The starting design was a 123-residue nanobody that rested against its target, a bacterial toxin, with all three of its CDR loops. The structures and binding changes described here are all computed, and only experiments could confirm them. Residues are numbered sequentially along each chain, not by an antibody scheme.

Target sequence: MTRIIVKELIWDRVNLEHIKKHNVSKEEAEEAKNFILHWKTHTKRYLVVSRVGSRLISMVLNRKSTGKYYPVTARDSGKNERRRAYDKEKKQNS

Starting nanobody: QVQLVETGGGLVQPGGSLRLSCTASGFIVIYSSMYWVRQAPGKGLEWLSEITANNGFTSYADSVKGRFTISRDNAKNTLYLQMNSLQPDDTAVYFCAKKDFDPSRGGKPYFYWGQGTQVTVSS

Here is the predicted structure of the unmutated complex.
Amino acid sequence: MTRIIVKELIWDRVNLEHIKKHNVSKEEAEEAKNFILHWKTHTKRYLVVSRVGSRLISMVLNRKSTGKYYPVTARDSGKNERRRAYDKEKKQNS
Amino acid sequence: QVQLVETGGGLVQPGGSLRLSCTASGFIVIYSSMYWVRQAPGKGLEWLSEITANNGFTSYADSVKGRFTISRDNAKNTLYLQMNSLQPDDTAVYFCAKKDFDPSRGGKPYFYWGQGTQVTVSS
């Protein structure tokens, strides 16, 4: 129901090191702001799924203020996330 | 193999309009951030407009805001630039560009380019 728009990602040393462990660059995470799918997981917490180059990336975001989100993690999408993204992409291309 | 082919350039009078097309192959346009960039004679590249991957947010350089409109057509896999109120200083080669990410260089961004199409605005 509620749409989110990610205008800015807030970075610190902690979340930069965390996404590096998943082989996701800051630049790839910045591209992931432009997502295919999203859903709310907890109060002020969202999962977004984005096509970034040849990858599907899932990114968990904490909303800090209007349009400003803190990436908790960014990683290659899991099986269920990939299936939902493929289904969405098929509808957009059909 | 990624290809971008620009068409629609030409000679136009001041105040006129043109629509440029960038036909893409080897990828799906809506899944990449796409750009229009121009190069005037003897000058560097000027990045004019972006349409973002997936959700399609648009942005424009101040020099063209209000006159140029970026859009895309998923069915035709084509990016467009509608150019209105053209003036002589809009004369340039216009390129479309596709953003991608290099996994072998830690996900570093890079761009594919088309060959460009010439736009000339002259009396």
């Amino acid at each position: 129901m509620t749409r989110i728009i990610v205008k800015e990602l807030i970075w610190d040393r902690v979340n930069l090191e965390h996404i590096k462990k998943h082989n996701v660059s800051k630049e790839e995470a910045e591209e992931a702001k432009n997502f295919i799918l999203h859903w709310k997981t907890h109060t002020k917490r969202y999962l977004v799924v984005s096509r970034v180059g040849s990858r599907l990336i899932s990114m968990v975001l904490n909303r800090k203020s209007t349009g400003k989100y803190y990436p908790v993690t960014a990683r290659d999408s899991g099986k269920n996330e990939r299936r939902r993204a493929y289904d969405k992409e098929k509808k957009q291309n059909s | 193999q990624v290809q971008l082919v620009e068409t629609g350039g030409g000679l136009v009078q001041p105040g006129g309009s043109l629509r440029l097309s960038c036909t893409a192959s080897g990828f799906i346009v809506i899944y990449s951030s796409m750009y229009w960039v121009r190069q005037a004679p003897g000058k560097g590249l000027e990045w004019l407009s972006e349409i973002t991957a997936n959700n399609g947010f648009t942005s424009y350089a101040d020099s063209v805001k209000g006159r140029f409109t970026i859009s895309r057509d998923n069915a035709k896999n084509t990016l467009y630039l509608q150019m209105n109120s053209l003036q002589p200083d809009d004369t340039a080669v216009y390129f479309c560009a596709k953003k991608d990410f290099d996994p072998s260089r830690g996900g570093k961004p890079y761009f594919y380019w088309g060959q460009g199409t010439q736009v000339t605005v002259s009396s």

In CDR3, F101 lay against the toxin's E27, E28, E31 and V52, while K99 formed a salt bridge with target E31. CDR2 covered the target's N34 to I36 stretch and reached its I5. In CDR1, S33 hydrogen-bonded to target E31, and Y31 met the toxin's R51, E89 and N93.

The first candidate combined I28N in CDR1 with G106P in CDR3, and it came out ahead of the start in the prediction. Binder position 28 only grazed target N93 before and after. Where glycine had brushed target S25, proline settled against V24 and S25, and the neighboring binder R105 gained a salt bridge to target D76, despite approaching the positively charged target R55. Binder Y31 shifted its packing from R51 and E89 to Q92. Proline may have stiffened CDR3 into a useful shape, though this pair alone could not assign the credit. Both swaps were kept.

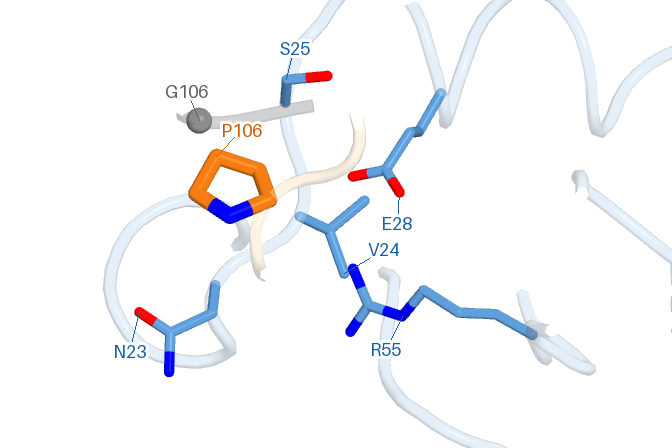
G106P beside target V24, S25 and R55, with the old side chain in gray, the new one in orange and target residues in blue. Only one of the repeated predictions is pictured each time, with dashes for its possible hydrogen bonds; a bond that most other predictions lack is treated as absent in the text.

N55Q/F57I, both in CDR2, raised the predicted affinity. Asparagine had scarcely reached target K33, whereas glutamine, one carbon longer, lay against target F35. Isoleucine kept the hydrophobic contact that phenylalanine had made with target I5. The extra reach is a plausible explanation, but the swaps were not separated. This became the best design so far.

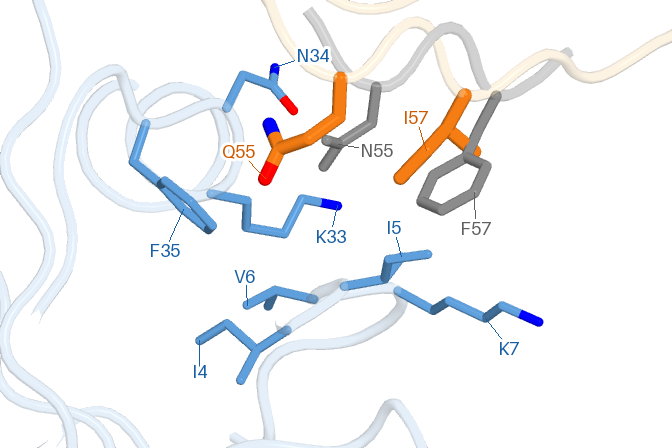
N55Q/F57I with target I5, K33, N34 and F35.

S33K in CDR1 was computed to be strongly unfavorable. Serine had hydrogen-bonded to target E31 and N34, but lysine made only glancing contact with E31. Binder K99 gained a salt bridge to target E27, which did not make up the difference. Lysine's charge suits a glutamate, but its chain was probably too long for this spot.

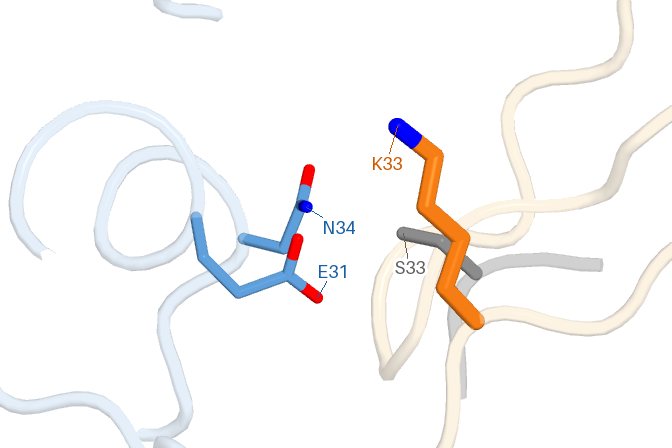
S33K with target E31 and N34.

With Q55I in CDR2, the nanobody was much less likely to bind, by the model. Glutamine had rested on target F35, and without it no reliable binding arrangement emerged. Isoleucine branches close to the backbone and has no polar tip, either of which could have mattered.

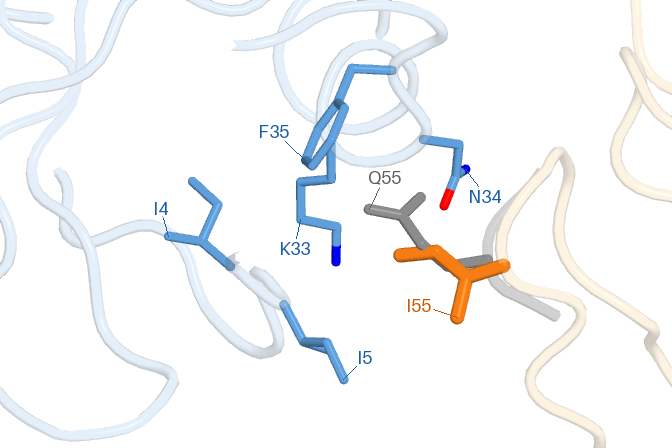
Q55I near target K33, N34 and F35.

The CDR3 swap P106R fell far behind in the prediction. Arginine merely skimmed target S25, giving up proline's fit against V24 and S25. Farther away, binder Y31 lost its packing on target Q92, and binder S33 its hydrogen bond to N34, suggesting that the disturbance spread beyond one loop.

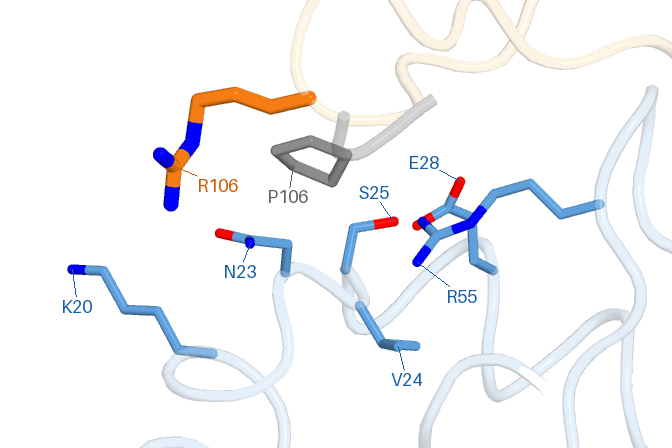
P106R near target V24, S25, E28 and R55.

Y31A/R105H, spanning CDR1 and CDR3, lowered the predicted affinity. Alanine could not reproduce tyrosine's hydrogen bond and packing with target Q92. Histidine found no stable partner, where arginine had paired with target D76 and leaned on R55. Binder P106 and G107 also lost their holds on the toxin, although Q55 gained a hydrogen bond to the F35 backbone. Either swap could have caused the decline.

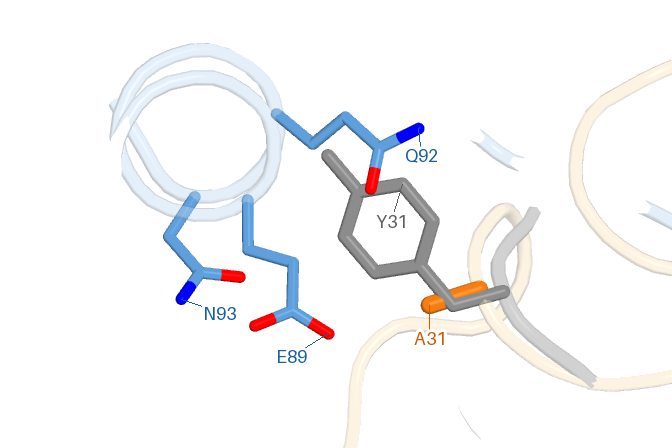
Y31A with target E89, Q92 and N93.

The next candidate, S33N in CDR1, came out behind in the prediction. Asparagine hydrogen-bonded to target E31 and N34 just as serine had, so the contacts do not explain the result. The larger amide may simply have been harder to accommodate.

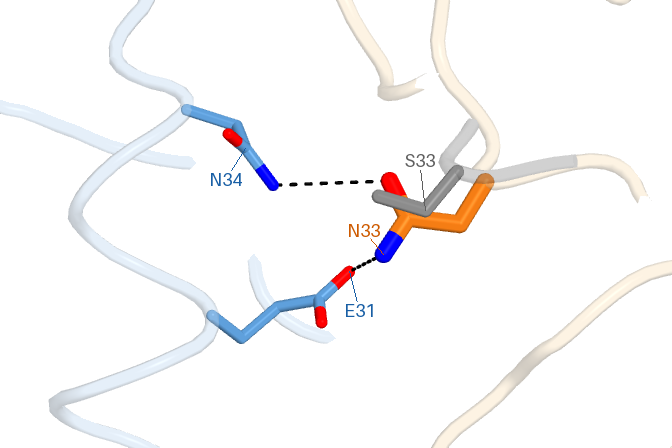
S33N with target E31 and N34.

For F101M in CDR3, predicted affinity was far lower. The phenylalanine ring had spanned target E27, E28, E31 and V52, and the methionine version could not be placed on the toxin with confidence. Even glutamates have nonpolar stems, and a broad, rigid ring probably covered them better than a thin, flexible chain could.

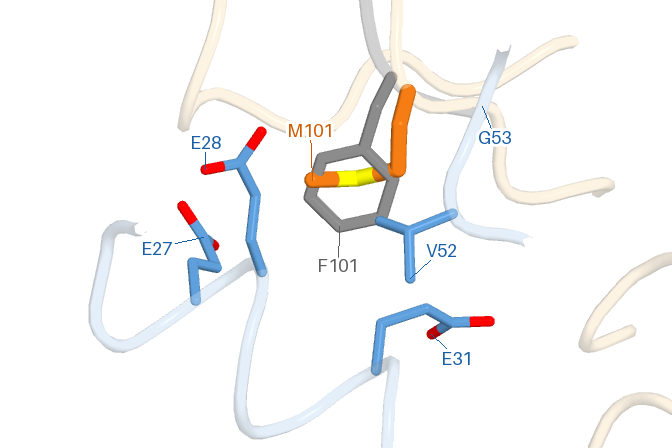
F101M among target E27, E28, E31 and V52.

G107L, also in CDR3, was computed to be highly unfavorable. Glycine's backbone had hydrogen-bonded to target E28, while the leucine candidate yielded no dependable complex. Glycine permits tight turns and close approaches that other residues resist, and this loop may have needed that freedom.

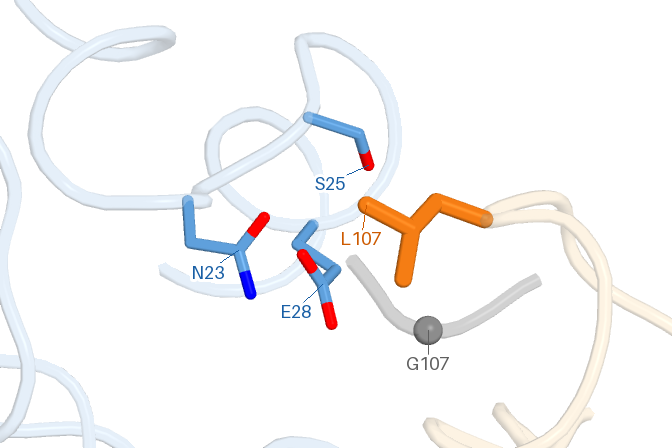
G107L near target N23, S25 and E28.

Pairing CDR2 and CDR3 swaps in Q55Y/G107D made binding much less likely, by the model. Glutamine's contact with target F35 and glycine's bond to E28 gave way to an arrangement too uncertain to read. Aspartate would put negative charge near that glutamate, but its effect could not be separated from tyrosine's bulk.

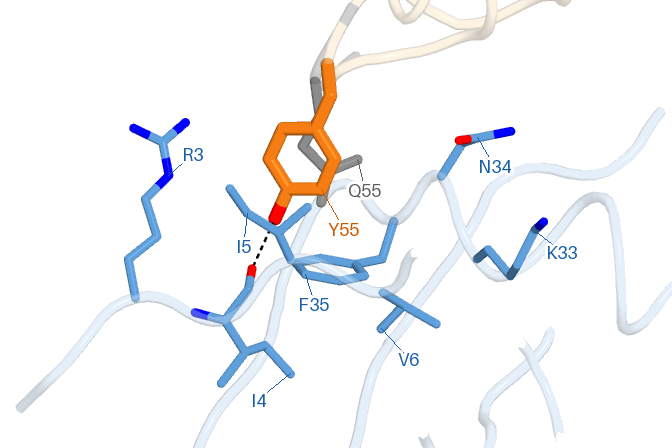
Q55Y near target R3, I5, N34 and F35.

Y31R in CDR1 was computed to be favorable. Arginine hydrogen-bonded to target Q92 and lay against it, as tyrosine had, so the contacts offer no clear reason. Longer-range attraction to the nearby target E89 is one possibility. R31 joined N28, Q55, I57 and P106 in the best design so far.

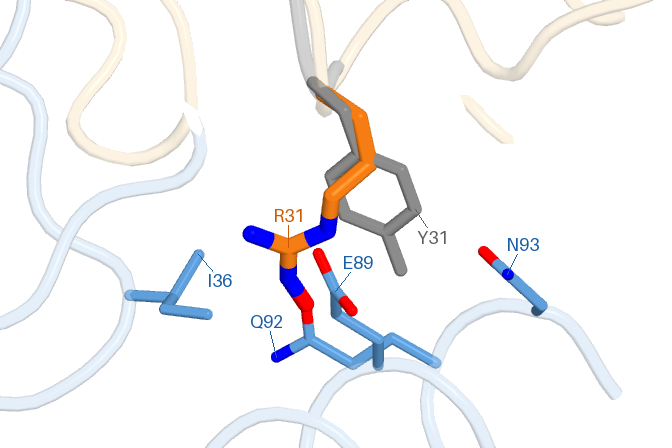
Y31R with target I36, E89, Q92 and N93.

The CDR1 pair R31H/S33Y landed far behind in the prediction. Arginine had engaged target Q92, and serine had bridged target E31 and N34, but the new candidate had no trustworthy placement. Crowding by tyrosine would fit the earlier results at binder position 33, though histidine may have contributed.

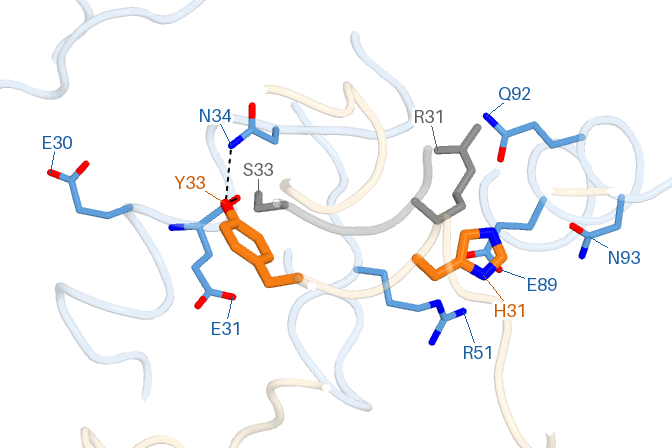
R31H/S33Y with target E31, N34, E89 and Q92.

Q55W in CDR2 gave a lower predicted affinity. In the best design so far, glutamine both rested on target F35 and hydrogen-bonded to its backbone. Tryptophan kept both interactions and added packing against target R3 and N34. The contacts leave the decline unexplained, a reminder that touching more of a target need not help.

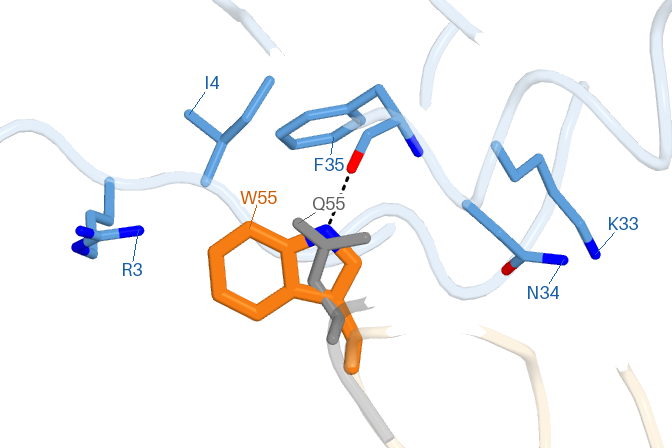
Q55W with target R3, N34 and F35.

R31M/P106R, in CDR1 and CDR3, was less likely to bind, by the model. Methionine lay against target E89 instead of bonding to Q92, and the arginine at 106 only brushed target S25. Binder R105 lost its contacts with target D76 and R55. The setback was milder than for P106R alone, but the two were compared with different designs, so methionine cannot be credited with a rescue.

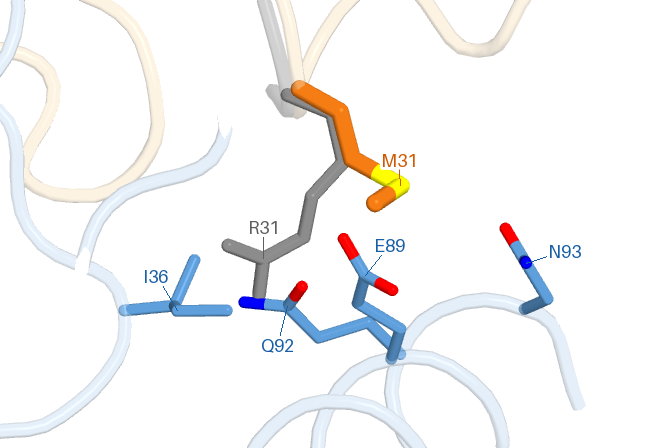
R31M with target I36, E89 and Q92.

P106G, which restored the original CDR3 residue, came out behind in the prediction. Packing on target V24 and S25 dwindled to a light touch on S25, and binder R105 again lost its salt bridge to D76. A new backbone hydrogen bond from binder G107 to S25 did not compensate. This swap isolated proline's contribution and supported the idea that it helped position its neighbor.

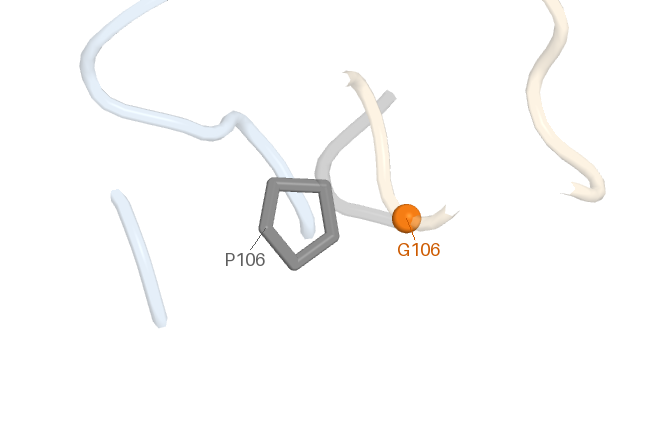
P106G, with the old binder laid onto the new pose and no target residue close enough to draw.

Predicted affinity dropped with I57E/P106N, in CDR2 and CDR3. Glutamate still lay against target I5, though a charged group is a less natural partner for that hydrophobic residue. Asparagine hardly reached target S25, and the salt bridge from binder R105 to D76 disappeared. The pattern resembled P106G, leaving the cost of I57E unknown.

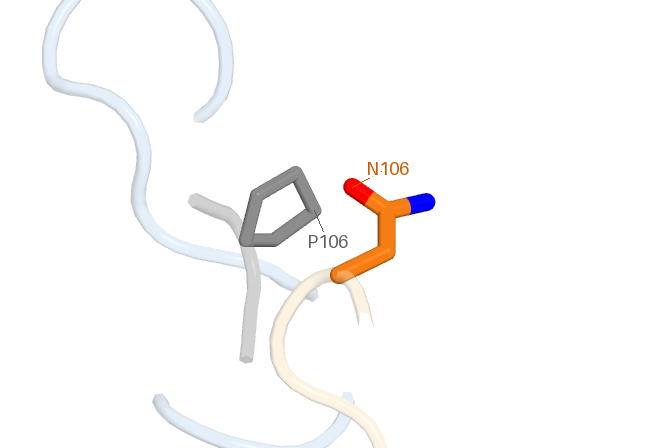
P106N, with the old binder overlaid on the new pose and no target residue near enough to draw.

G107Y in CDR3 was computed to be very unfavorable. Tyrosine rested on target S25, but the backbone hydrogen bond to E28 was gone, as were binder R105's contacts with target D76 and R55. Together with the leucine result, this suggested that a bulky side chain here distorted the loop.

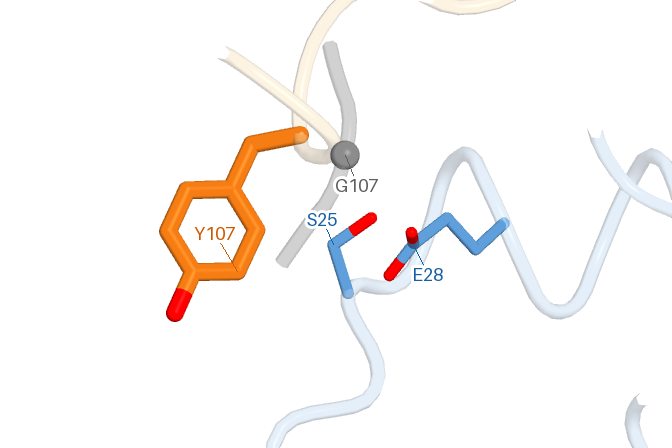
G107Y with target S25 and E28.

The CDR2 pair N54D/Q55W had a much lower predicted affinity. Binder N54 had hydrogen-bonded to the backbone of target N34 and F35 and nestled against F35 and I36, with Q55 also holding F35. The new candidate found no convincing fit. Since Q55W alone had cost less, aspartate probably added to the damage, perhaps because its charged side chain cannot donate hydrogen bonds as asparagine's does.

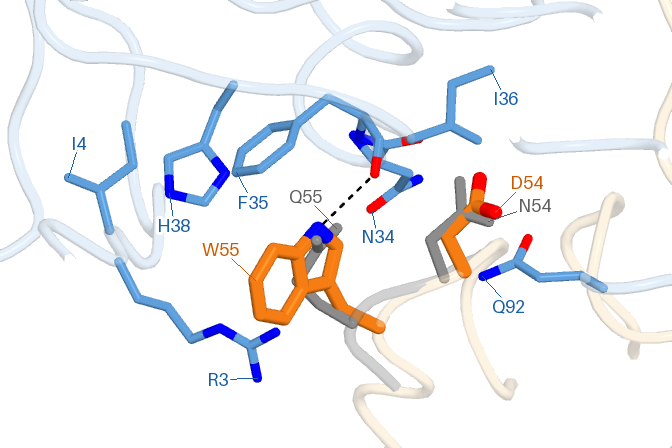
N54D/Q55W near target R3, N34, F35 and I36.

R31Y/Q55V, in CDR1 and CDR2, trailed far behind in the prediction. Tyrosine kept arginine's interactions with target Q92 and added contacts with I36 and E89. Valine only grazed target N34 and F35, losing glutamine's hydrogen bond, and binder S33 lost its bond to N34. Undoing Y31R presumably cost something, while valine's short, branched shape echoed that of isoleucine in Q55I.

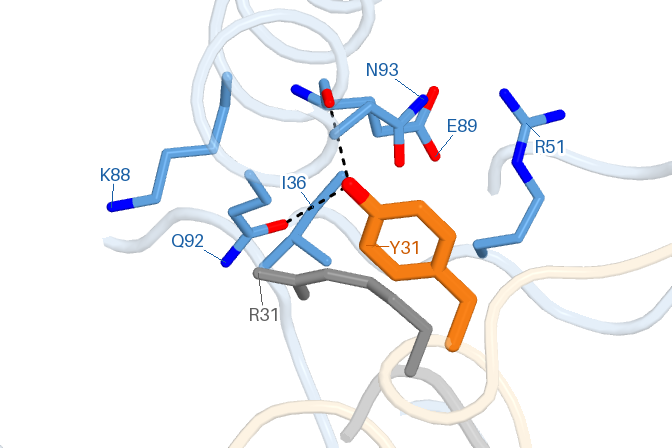
R31Y with target I36, E89 and Q92.

The best design overall carried I28N/Y31R/N55Q/F57I/G106P. It came out far ahead of the start in the prediction, with a confidently modelled interface.

Final nanobody: QVQLVETGGGLVQPGGSLRLSCTASGFNVIRSSMYWVRQAPGKGLEWLSEITANQGITSYADSVKGRFTISRDNAKNTLYLQMNSLQPDDTAVYFCAKKDFDPSRPGKPYFYWGQGTQVTVSS

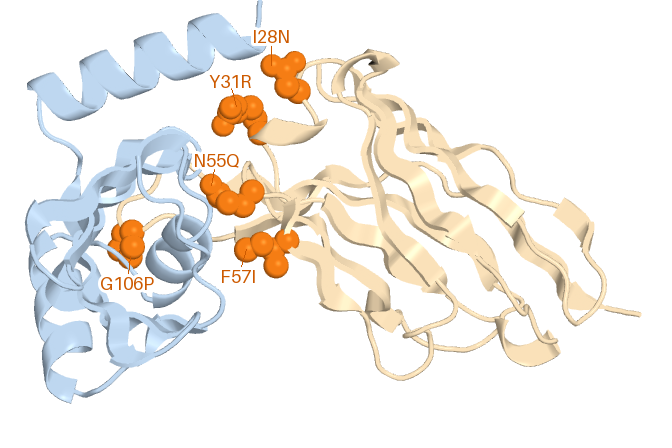
The whole final complex, with the target in pale blue, the binder in pale orange and the side chains that differ from the start as orange spheres.

Against this toxin, the predictions favor a CDR3 with an aromatic F101 over target E27, E28, E31 and V52, and with positive K99 and R105 paired to target E31 and D76. They also favor proline at 106, against target V24 and S25, followed by glycine, whose backbone bonds to E28. In CDR2, the neutral amides N54 and Q55 suit the target backbone around N34 and F35, while hydrophobic I57 covers target I5. In CDR1, a small serine at 33 bridges target E31 and N34, and arginine is preferred at 31, beside Q92. Binder N28 hydrogen-bonds to target N93 in the final model, though its own value was never isolated.

The predictions argue against enlarging binder residues 33 or 107, replacing P106, trading F101's ring for a flexible chain, or putting a beta-branched or aromatic residue at 55, and probably against a negative charge at 54. At these positions, they favor a close fit and well-placed hydrogen bonds over added bulk.